# Reshaping a nanobody against a flavin reductase

The surface this nanobody covered in the models was a largely helical patch of a flavin reductase from a Micromonospora species, where aliphatic and aromatic side chains lay alongside polar and charged ones. All the structures and binding outcomes we will see were computational predictions, and none was measured.

The target sequence, possibly one domain of the protein: MPRYRPHVAARPSWRCRVCGAAWPCSPARLALLGEYRENRTGLLIYLGTLMYEATVDLAELNGQVVPDGLADRFLNWARAR

The starting nanobody: DVQLVESGGGLVQAGGSLRLSCAASGFTFSRSTMYWGRQAPGKGREWVSGIVPGGLVTAYASSVKGRFTISRDNAKNTLYLQMNNLKPEDTALYYCVKDKDRAHHPFFLSDDSAYWGQGTQVTVSS

Modelled complex:
């Protein structure tokens, strides 16, 4: 069995605790699509909730400047396609 | 202490409109994902609509999509549900719902996963 750790976000950086990439990283996205494969609406509400939390955290880390592209990072990959 | 107090229910004819309100206290409303749920006579509780903090993402059950609009006013700690083109099958006790703090899966709420208000009755006559 390969060693496996869940790819979850560290707060407040929102980097993956396993791979260090901006969360949701590719493994996290695949896991979420699998977990929510019959509940896309639930996935979007969950990701929208996390995007808001990340918006607050990342703005505080970045001098109250919200990073660009949070919708693409958190939501748009999970919409249809 | 989480408190959720719904109002705005009543008796209305089919095709009519109502606006429900939920006054929230005892938590940071502006940082919380909020929902409306309902319970029709002889049925279990069902999810109706949800809105994330900031309002950028909203979601609706298929039975109400296009007719109901969820919104929030963080300055007033108030959640709203605008219900248009009401149908007899919308008759239910409508609940304001807050997800519990430990949950990052706010969809398909249960009694163990959420705080529910007392409800406000909506009755749609034909």
């Amino acid at each position: 069995m390969p060693r496996y750790r869940p790819h979850v976000a560290a707060r407040p950086s929102w980097r993956c605790r396993v791979c260090g990439a901006a969360w949701p990283c590719s493994p996290a996205r695949l896991a979420l699509l699998g977990e929510y494969r019959e509940n896309r609406t639930g996935l979007l509400i969950y990701l929208g909730t996390l995007m808001y939390e990340a918006t607050v955290d990342l703005a505080e880390l970045n001098g109250q400047v919200v990073p660009d592209g949070l919708a693409d990072r958190f939501l748009n990959w999970a919409r249809a396609r | 202490d989480v408190q959720l107090v719904e109002s705005g229910g009543g008796l209305v004819q089919a095709g009519g409109s109502l606006r429900l309100s939920c006054a929230a206290s005892g938590f940071t409303f502006s940082r919380s994902t909020m929902y409306w749920g309902r319970q029709a006579p002889g049925k279990g509780r069902e999810w109706v609509s949800g809105i994330v903090p900031g309002g950028l993402v909203t979601a609706y059950a298929s039975s109400v999509k296009g007719r109901f609009t969820i919104s929030r006013d963080n300055a007033k700690n108030t959640l709203y549900l605008q219900m248009n083109n009401l149908k007899p099958e919308d008759t239910a006790l409508y609940y304001c719902v807050k997800d519990k703090d430990r949950a990052h899966h706010p969809f398909f709420l249960s009694d163990d996963s959420a705080y529910w208000g007392q409800g406000t009755q909506v009755t749609v006559s034909s």

Residues were numbered sequentially along each chain, not by an antibody scheme. Each variant was built on and compared with the best design so far, which we will call the template. The first template was the starting nanobody, which could not be placed on the target with confidence.

## 1. H104G+H105P

H104G+H105P was predicted to be unfavorable for binding. It removed two neighboring imidazoles from CDR3, introducing a flexible glycine and a rigid proline. Neither design docked reliably, so no contact could account for the loss.

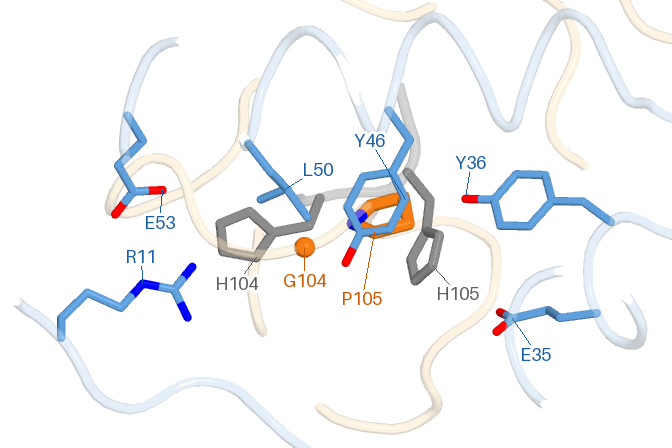
H104G+H105P near target R11, E35, Y36, Y46, L50 and E53, with old side chains in gray, new ones in orange and target residues in blue. Each close-up shows one of several predicted models, with close polar atoms joined by dashes; some don't hold up in repeat predictions, and the text doesn't count them.

## 2. S30N

For S30N, the prediction was flat: binding stayed about the same. The new CDR1 asparagine only grazed target Y52, perhaps too lightly to matter, and the template stood.

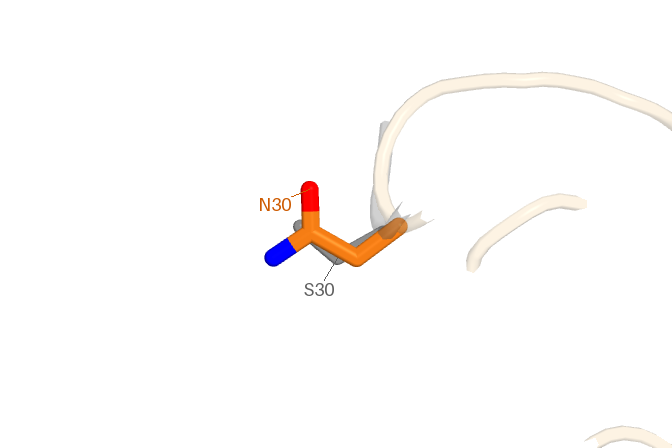
S30N, with no target residue near enough to be drawn.

## 3. P53I+H104L

The pair P53I+H104L hurt predicted binding. It put aliphatic side chains into CDR2 and CDR3, but the placement remained uncertain, and neither substitution could be singled out.

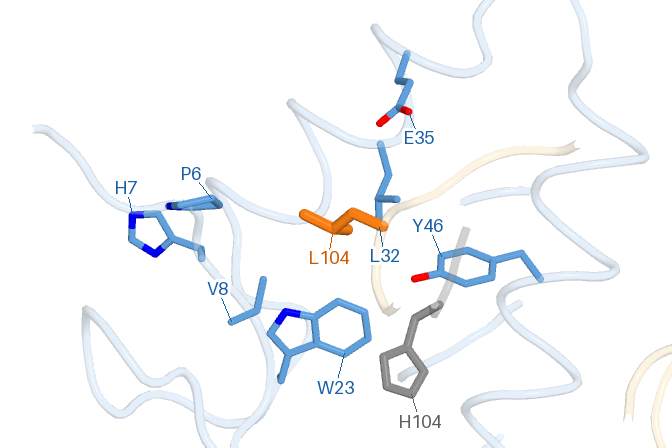
H104L, with the old binder laid onto the new pose, near target P6, H7, V8, W23, L32, E35 and Y46.

## 4. V57T

With V57T, the nanobody was expected to bind less readily. Threonine kept the branched shape of this CDR2 valine while trading a methyl for a hydroxyl. There was still no dependable pose to interpret.

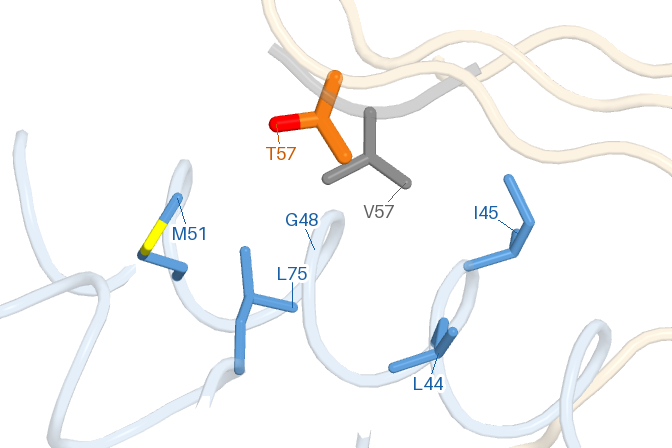
V57T beside target L44, I45, G48, M51 and L75.

## 5. V57Q

Versus the template, V57Q was modelled as binding worse, again without a trustworthy pose. Two polar replacements had now lost ground, suggesting that binder position 57 preferred a hydrophobic side chain.

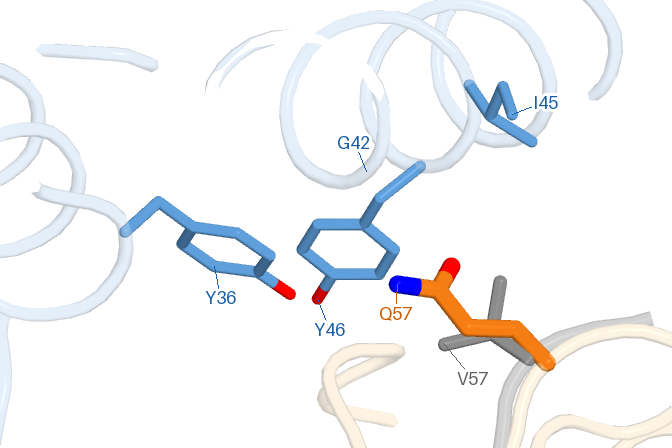
V57Q, with the old binder laid onto the new pose, near target Y36, G42, I45 and Y46.

## 6. F107H

F107H was neutral for predicted binding. The smaller, more polar ring in CDR3 made no consistent contact with the target, and we kept the starting design.

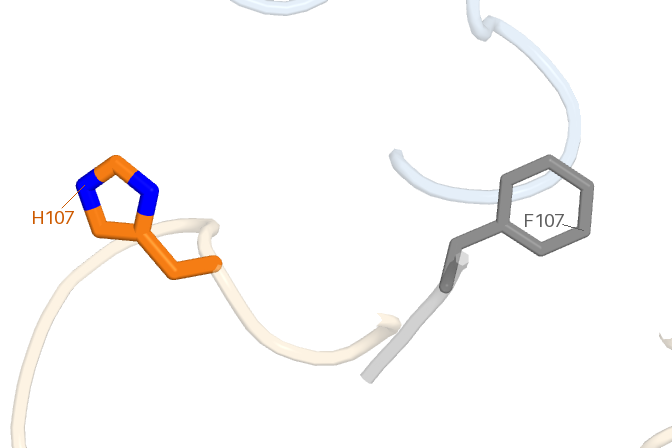
F107H, with the old binder laid onto the new pose and no target residue within drawing range.

## 7. F107E

For F107E, predicted binding went up. The nanobody now had a credible pose, with the glutamate brushing N39 in a target loop. A carboxylate may have suited that polar edge better than either ring, although so light a contact hardly explained the whole gain. This variant became the template.

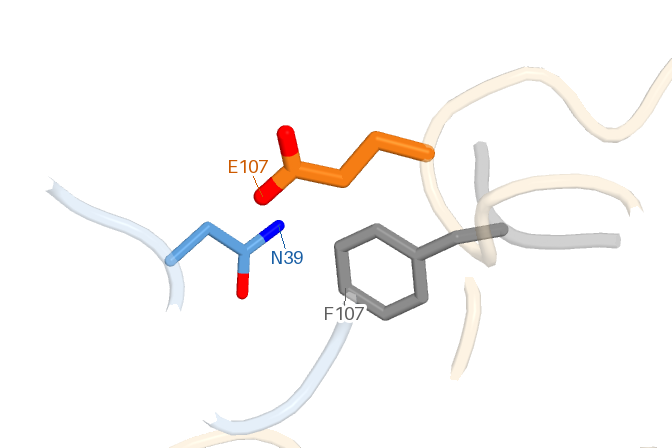
F107E near target N39, with the old binder laid onto the new pose.

## 8. V52T

V52T hurt computed binding. In the template, this CDR2 valine packed against target I45 and G48; with threonine, the pose became uncertain. A glycine leaves an open spot on a helix that a nonpolar group can cover closely, and a hydroxyl there probably gave up water without finding a partner.

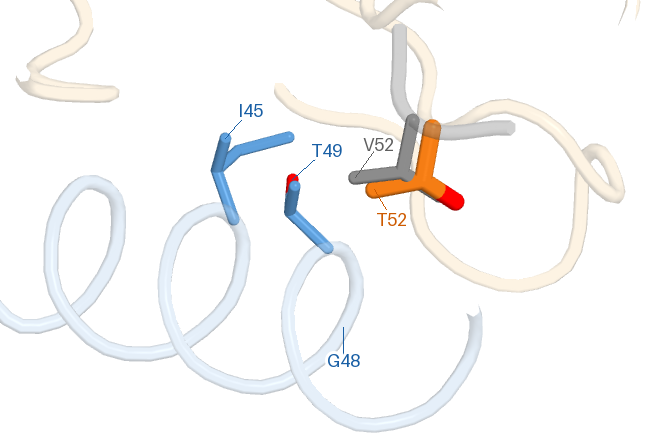
V52T facing target I45, G48 and T49.

## 9. P53Y+T58F

Carrying P53Y+T58F, the nanobody was predicted to bind far less readily. In CDR2, P53 had rested against target Y52, while T58 had skimmed target I45. With two large rings in their place, no reliable pose remained. Crowding or a change in loop shape was plausible, but the pair could not be separated.

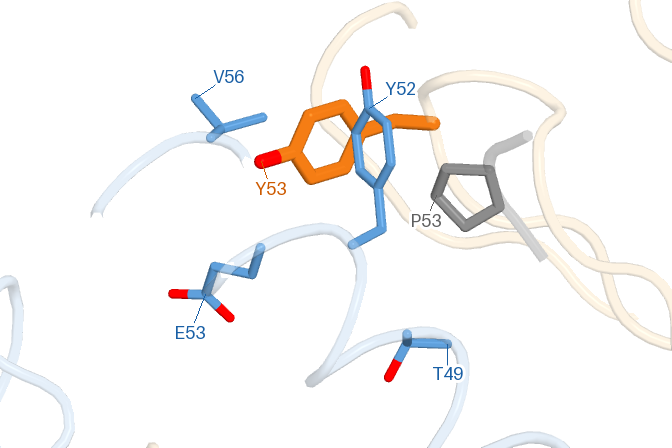
P53Y near target T49, Y52, E53 and V56.

## 10. G50F+P106I

Against the template, G50F+P106I was computed to bind far worse. G50 in CDR2 had lain just within reach of target I45, and P106 in CDR3 had packed against target G42. The variant no longer docked convincingly. There may have been no room for a phenyl ring in place of glycine, though that substitution was never tested alone.

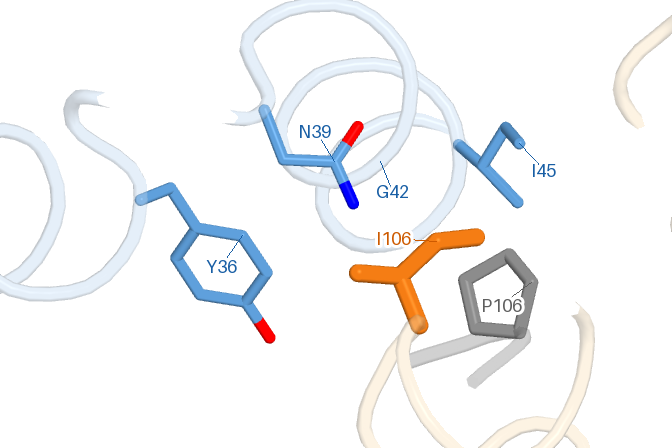
P106I near target Y36, N39, G42 and I45.

## 11. S30G+P53T

S30G+P53T was predicted to be strongly unfavorable. Both original residues had met target Y52, the serine lightly and the proline more fully, and the pose became unreliable without them. Every variant replacing binder P53 had fared worse, hinting that its ring mattered, but each had also carried a second substitution.

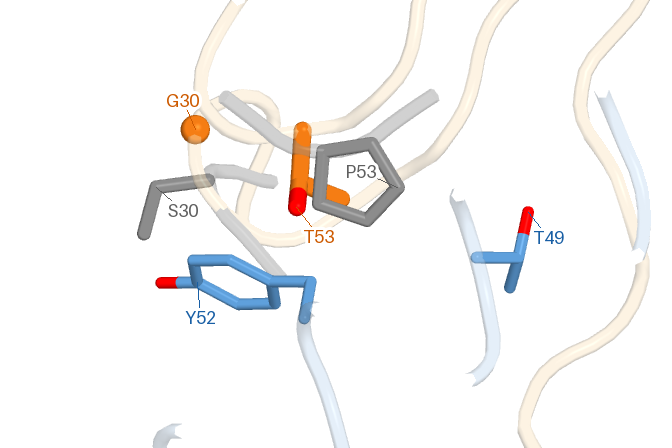
S30G+P53T beside target T49 and Y52.

## 12. R102H

With R102H, the forecast for binding was flat. The CDR3 arginine had packed against target E53 and formed a salt bridge with it, whereas histidine only brushed target Y46, T49 and E53. Meanwhile, binder H104 gained a backbone hydrogen bond to target Y36 and packing against Y46, which may have offset the loss. The template kept its arginine.

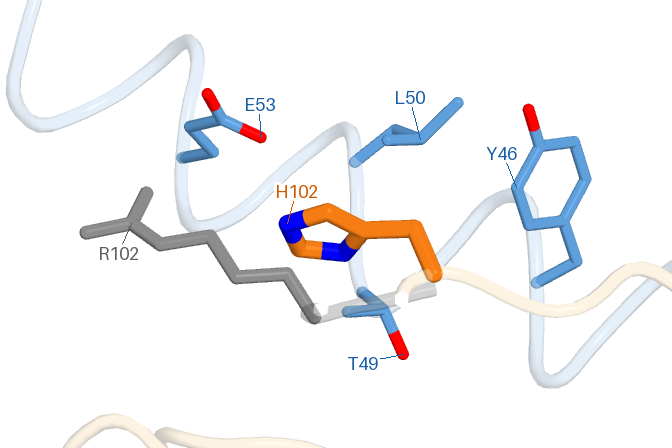
R102H among target Y46, T49, L50 and E53.

## 13. V52L

V52L greatly hurt predicted binding. Valine's packing on target I45 and G48 gave way to an uncertain pose. Leucine was hydrophobic too, but longer and differently branched, so this site seemed to select for shape as well as nonpolar character.

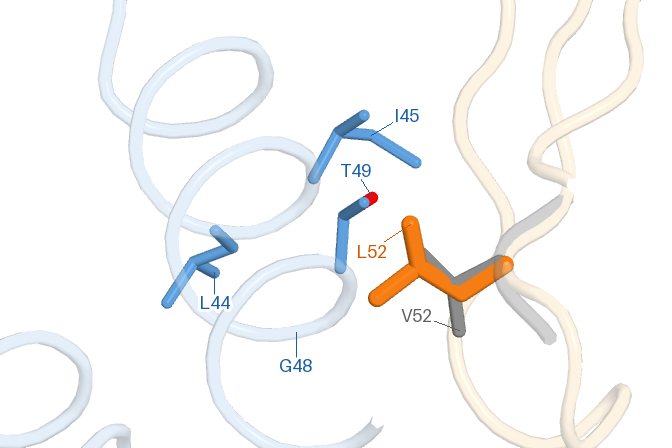
V52L, with the variant laid onto the earlier design's pose, near target L44, I45, G48 and T49.

## 14. H104R+P106I

Given H104R+P106I, the nanobody was expected to bind more readily. The template's H104 had made no stable contact. Arginine formed a salt bridge with target E35, a backbone hydrogen bond to target Y36, and both a hydrogen bond and packing with target Y46. Binder H105 also began to hydrogen-bond and pack with E35, while position 106 shifted its packing from target G42 to I45.

A long, positive side chain was a natural match for an acid flanked by tyrosines, but the gain belonged to the pair, and both went into the template. Evidently isoleucine could be accommodated at 106, which cast more suspicion on G50F in variant 10.

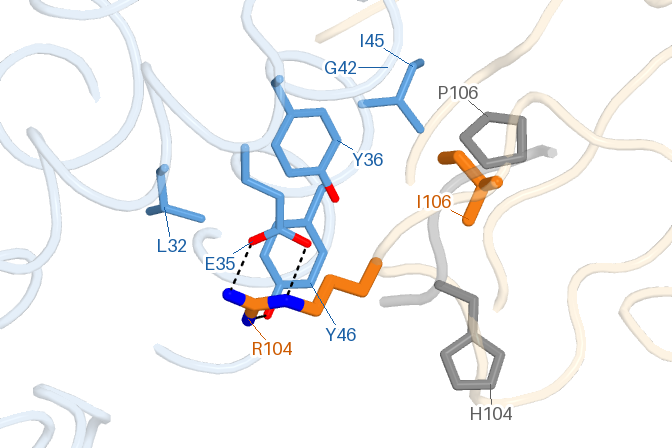
H104R+P106I near target L32, E35, Y36, G42, I45 and Y46.

## 15. I51L+V57I

Compared with the template, I51L+V57I was predicted to bind about equally well. In CDR2, position 51 lost a faint contact with target I45. Position 57 kept its packing on target I45 and L75 but lost L44. These nonpolar neighbors offered a likely reason why isoleucine was tolerated where threonine and glutamine had not been. Neither substitution was kept.

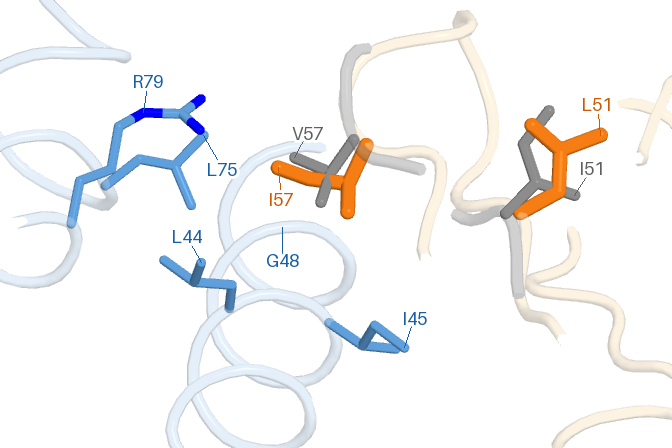
I51L+V57I near target L44, I45, G48, L75 and R79.

## 16. A59T

A59T was unfavorable for modelled binding. The CDR2 alanine had packed on target I45; threonine kept that contact and added target T41. Touching more of the target was therefore not enough, perhaps because a bulkier, polar group fitted poorly where a methyl had sufficed.

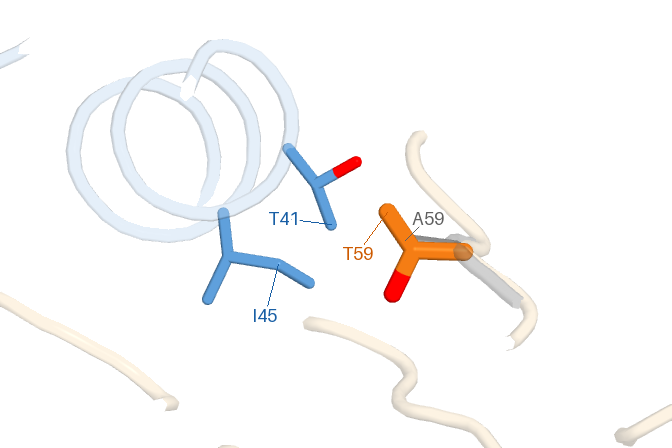
A59T beside target T41 and I45.

## 17. R31S

For R31S, predicted binding held level. Arginine and serine both packed against target Y52, so this CDR1 contact appeared to need neither length nor charge. The template was unchanged.

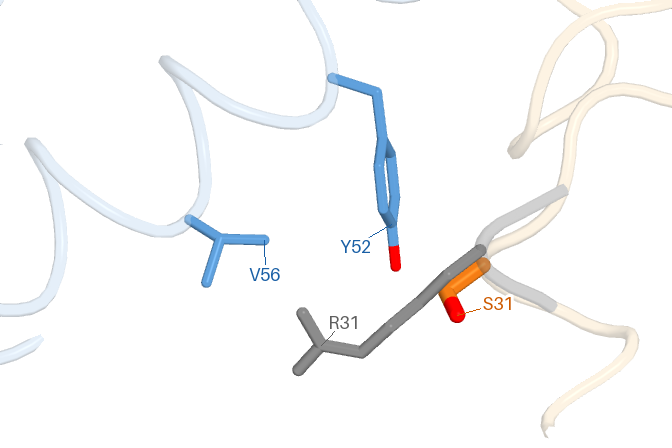
R31S near target Y52 and V56.

## 18. L56Y

L56Y greatly helped predicted binding. The CDR2 leucine had packed only on target M51. Tyrosine retained that contact, added target G48 and L75, and hydrogen-bonded to the target backbone at G48 and Y52. Its ring probably covered the nonpolar surface more fully while its hydroxyl found polar partners. This single substitution was carried into the template.

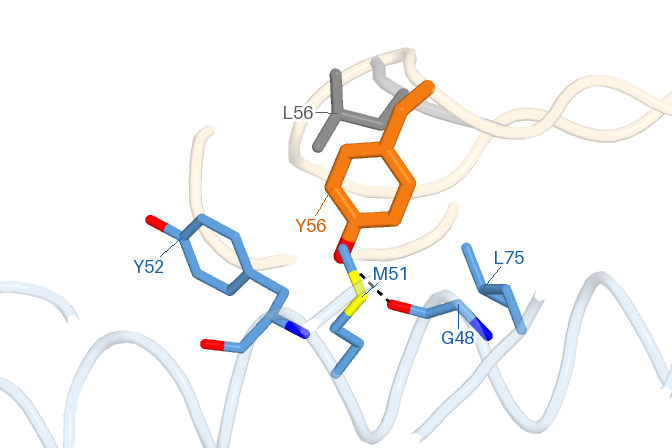
L56Y among target G48, M51, Y52 and L75.

## 19. V52T+S113T

With V52T+S113T, the nanobody was modelled as binding far less readily. Threonine at 52 still packed on target I45 and G48, and position 113 in CDR3 made no lasting contact either way. Nearby, however, binder Y56 lost both hydrogen bonds to the target backbone and its packing on G48. V52T was the likelier cause, having already lowered predicted binding alone, though S113T could not be excluded.

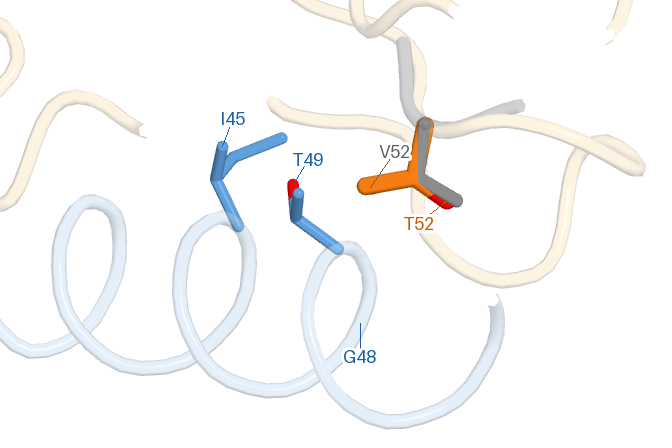
V52T against target I45, G48 and T49.

## What this target wanted from a binder

The best design overall was variant 18, carrying L56Y+H104R+P106I+F107E. It was predicted to bind far better than the start, with moderate confidence in its interface.

Its sequence was: DVQLVESGGGLVQAGGSLRLSCAASGFTFSRSTMYWGRQAPGKGREWVSGIVPGGYVTAYASSVKGRFTISRDNAKNTLYLQMNNLKPEDTALYYCVKDKDRARHIEFLSDDSAYWGQGTQVTVSS

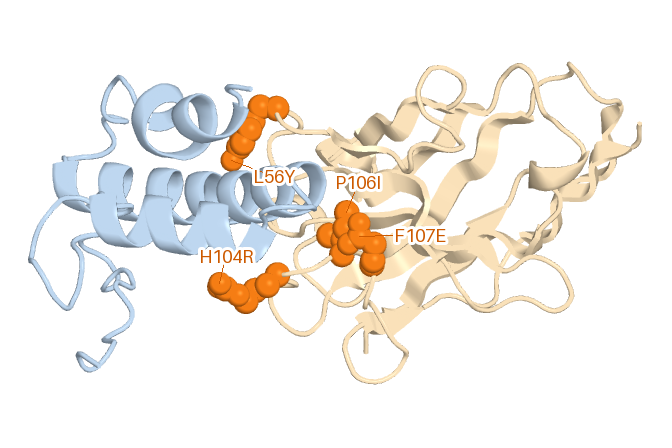
The whole final complex, with the target in pale blue, the binder in pale orange and side chains differing from the start as orange spheres.

The predictions favored a close, nonpolar fit around target I45 and G48. That meant a compact valine at binder position 52, a branched hydrophobe at 57, a small alanine at 59 and, most clearly, a tyrosine at 56 that could both pack and hydrogen-bond. Binder P53 and R31 rested on target Y52. Binder T33, Y35 and framework W47 met target T49, I45 and T41 respectively, but were never varied.

In CDR3, the predictions favored complementary polar groups: R104 and H105 at target E35, and E107, which ended up hydrogen-bonded to target N39. Binder I106, introduced together with R104, packed on target G42 in the final model. Binder R102 paired with target E53, although histidine served about as well.

The models argued against polar side chains at binder positions 52 and 57, leucine at 52 and threonine at 59. More tentatively, since these came only in pairs, they discouraged replacing P53 or adding aromatic bulk at 50 and 58.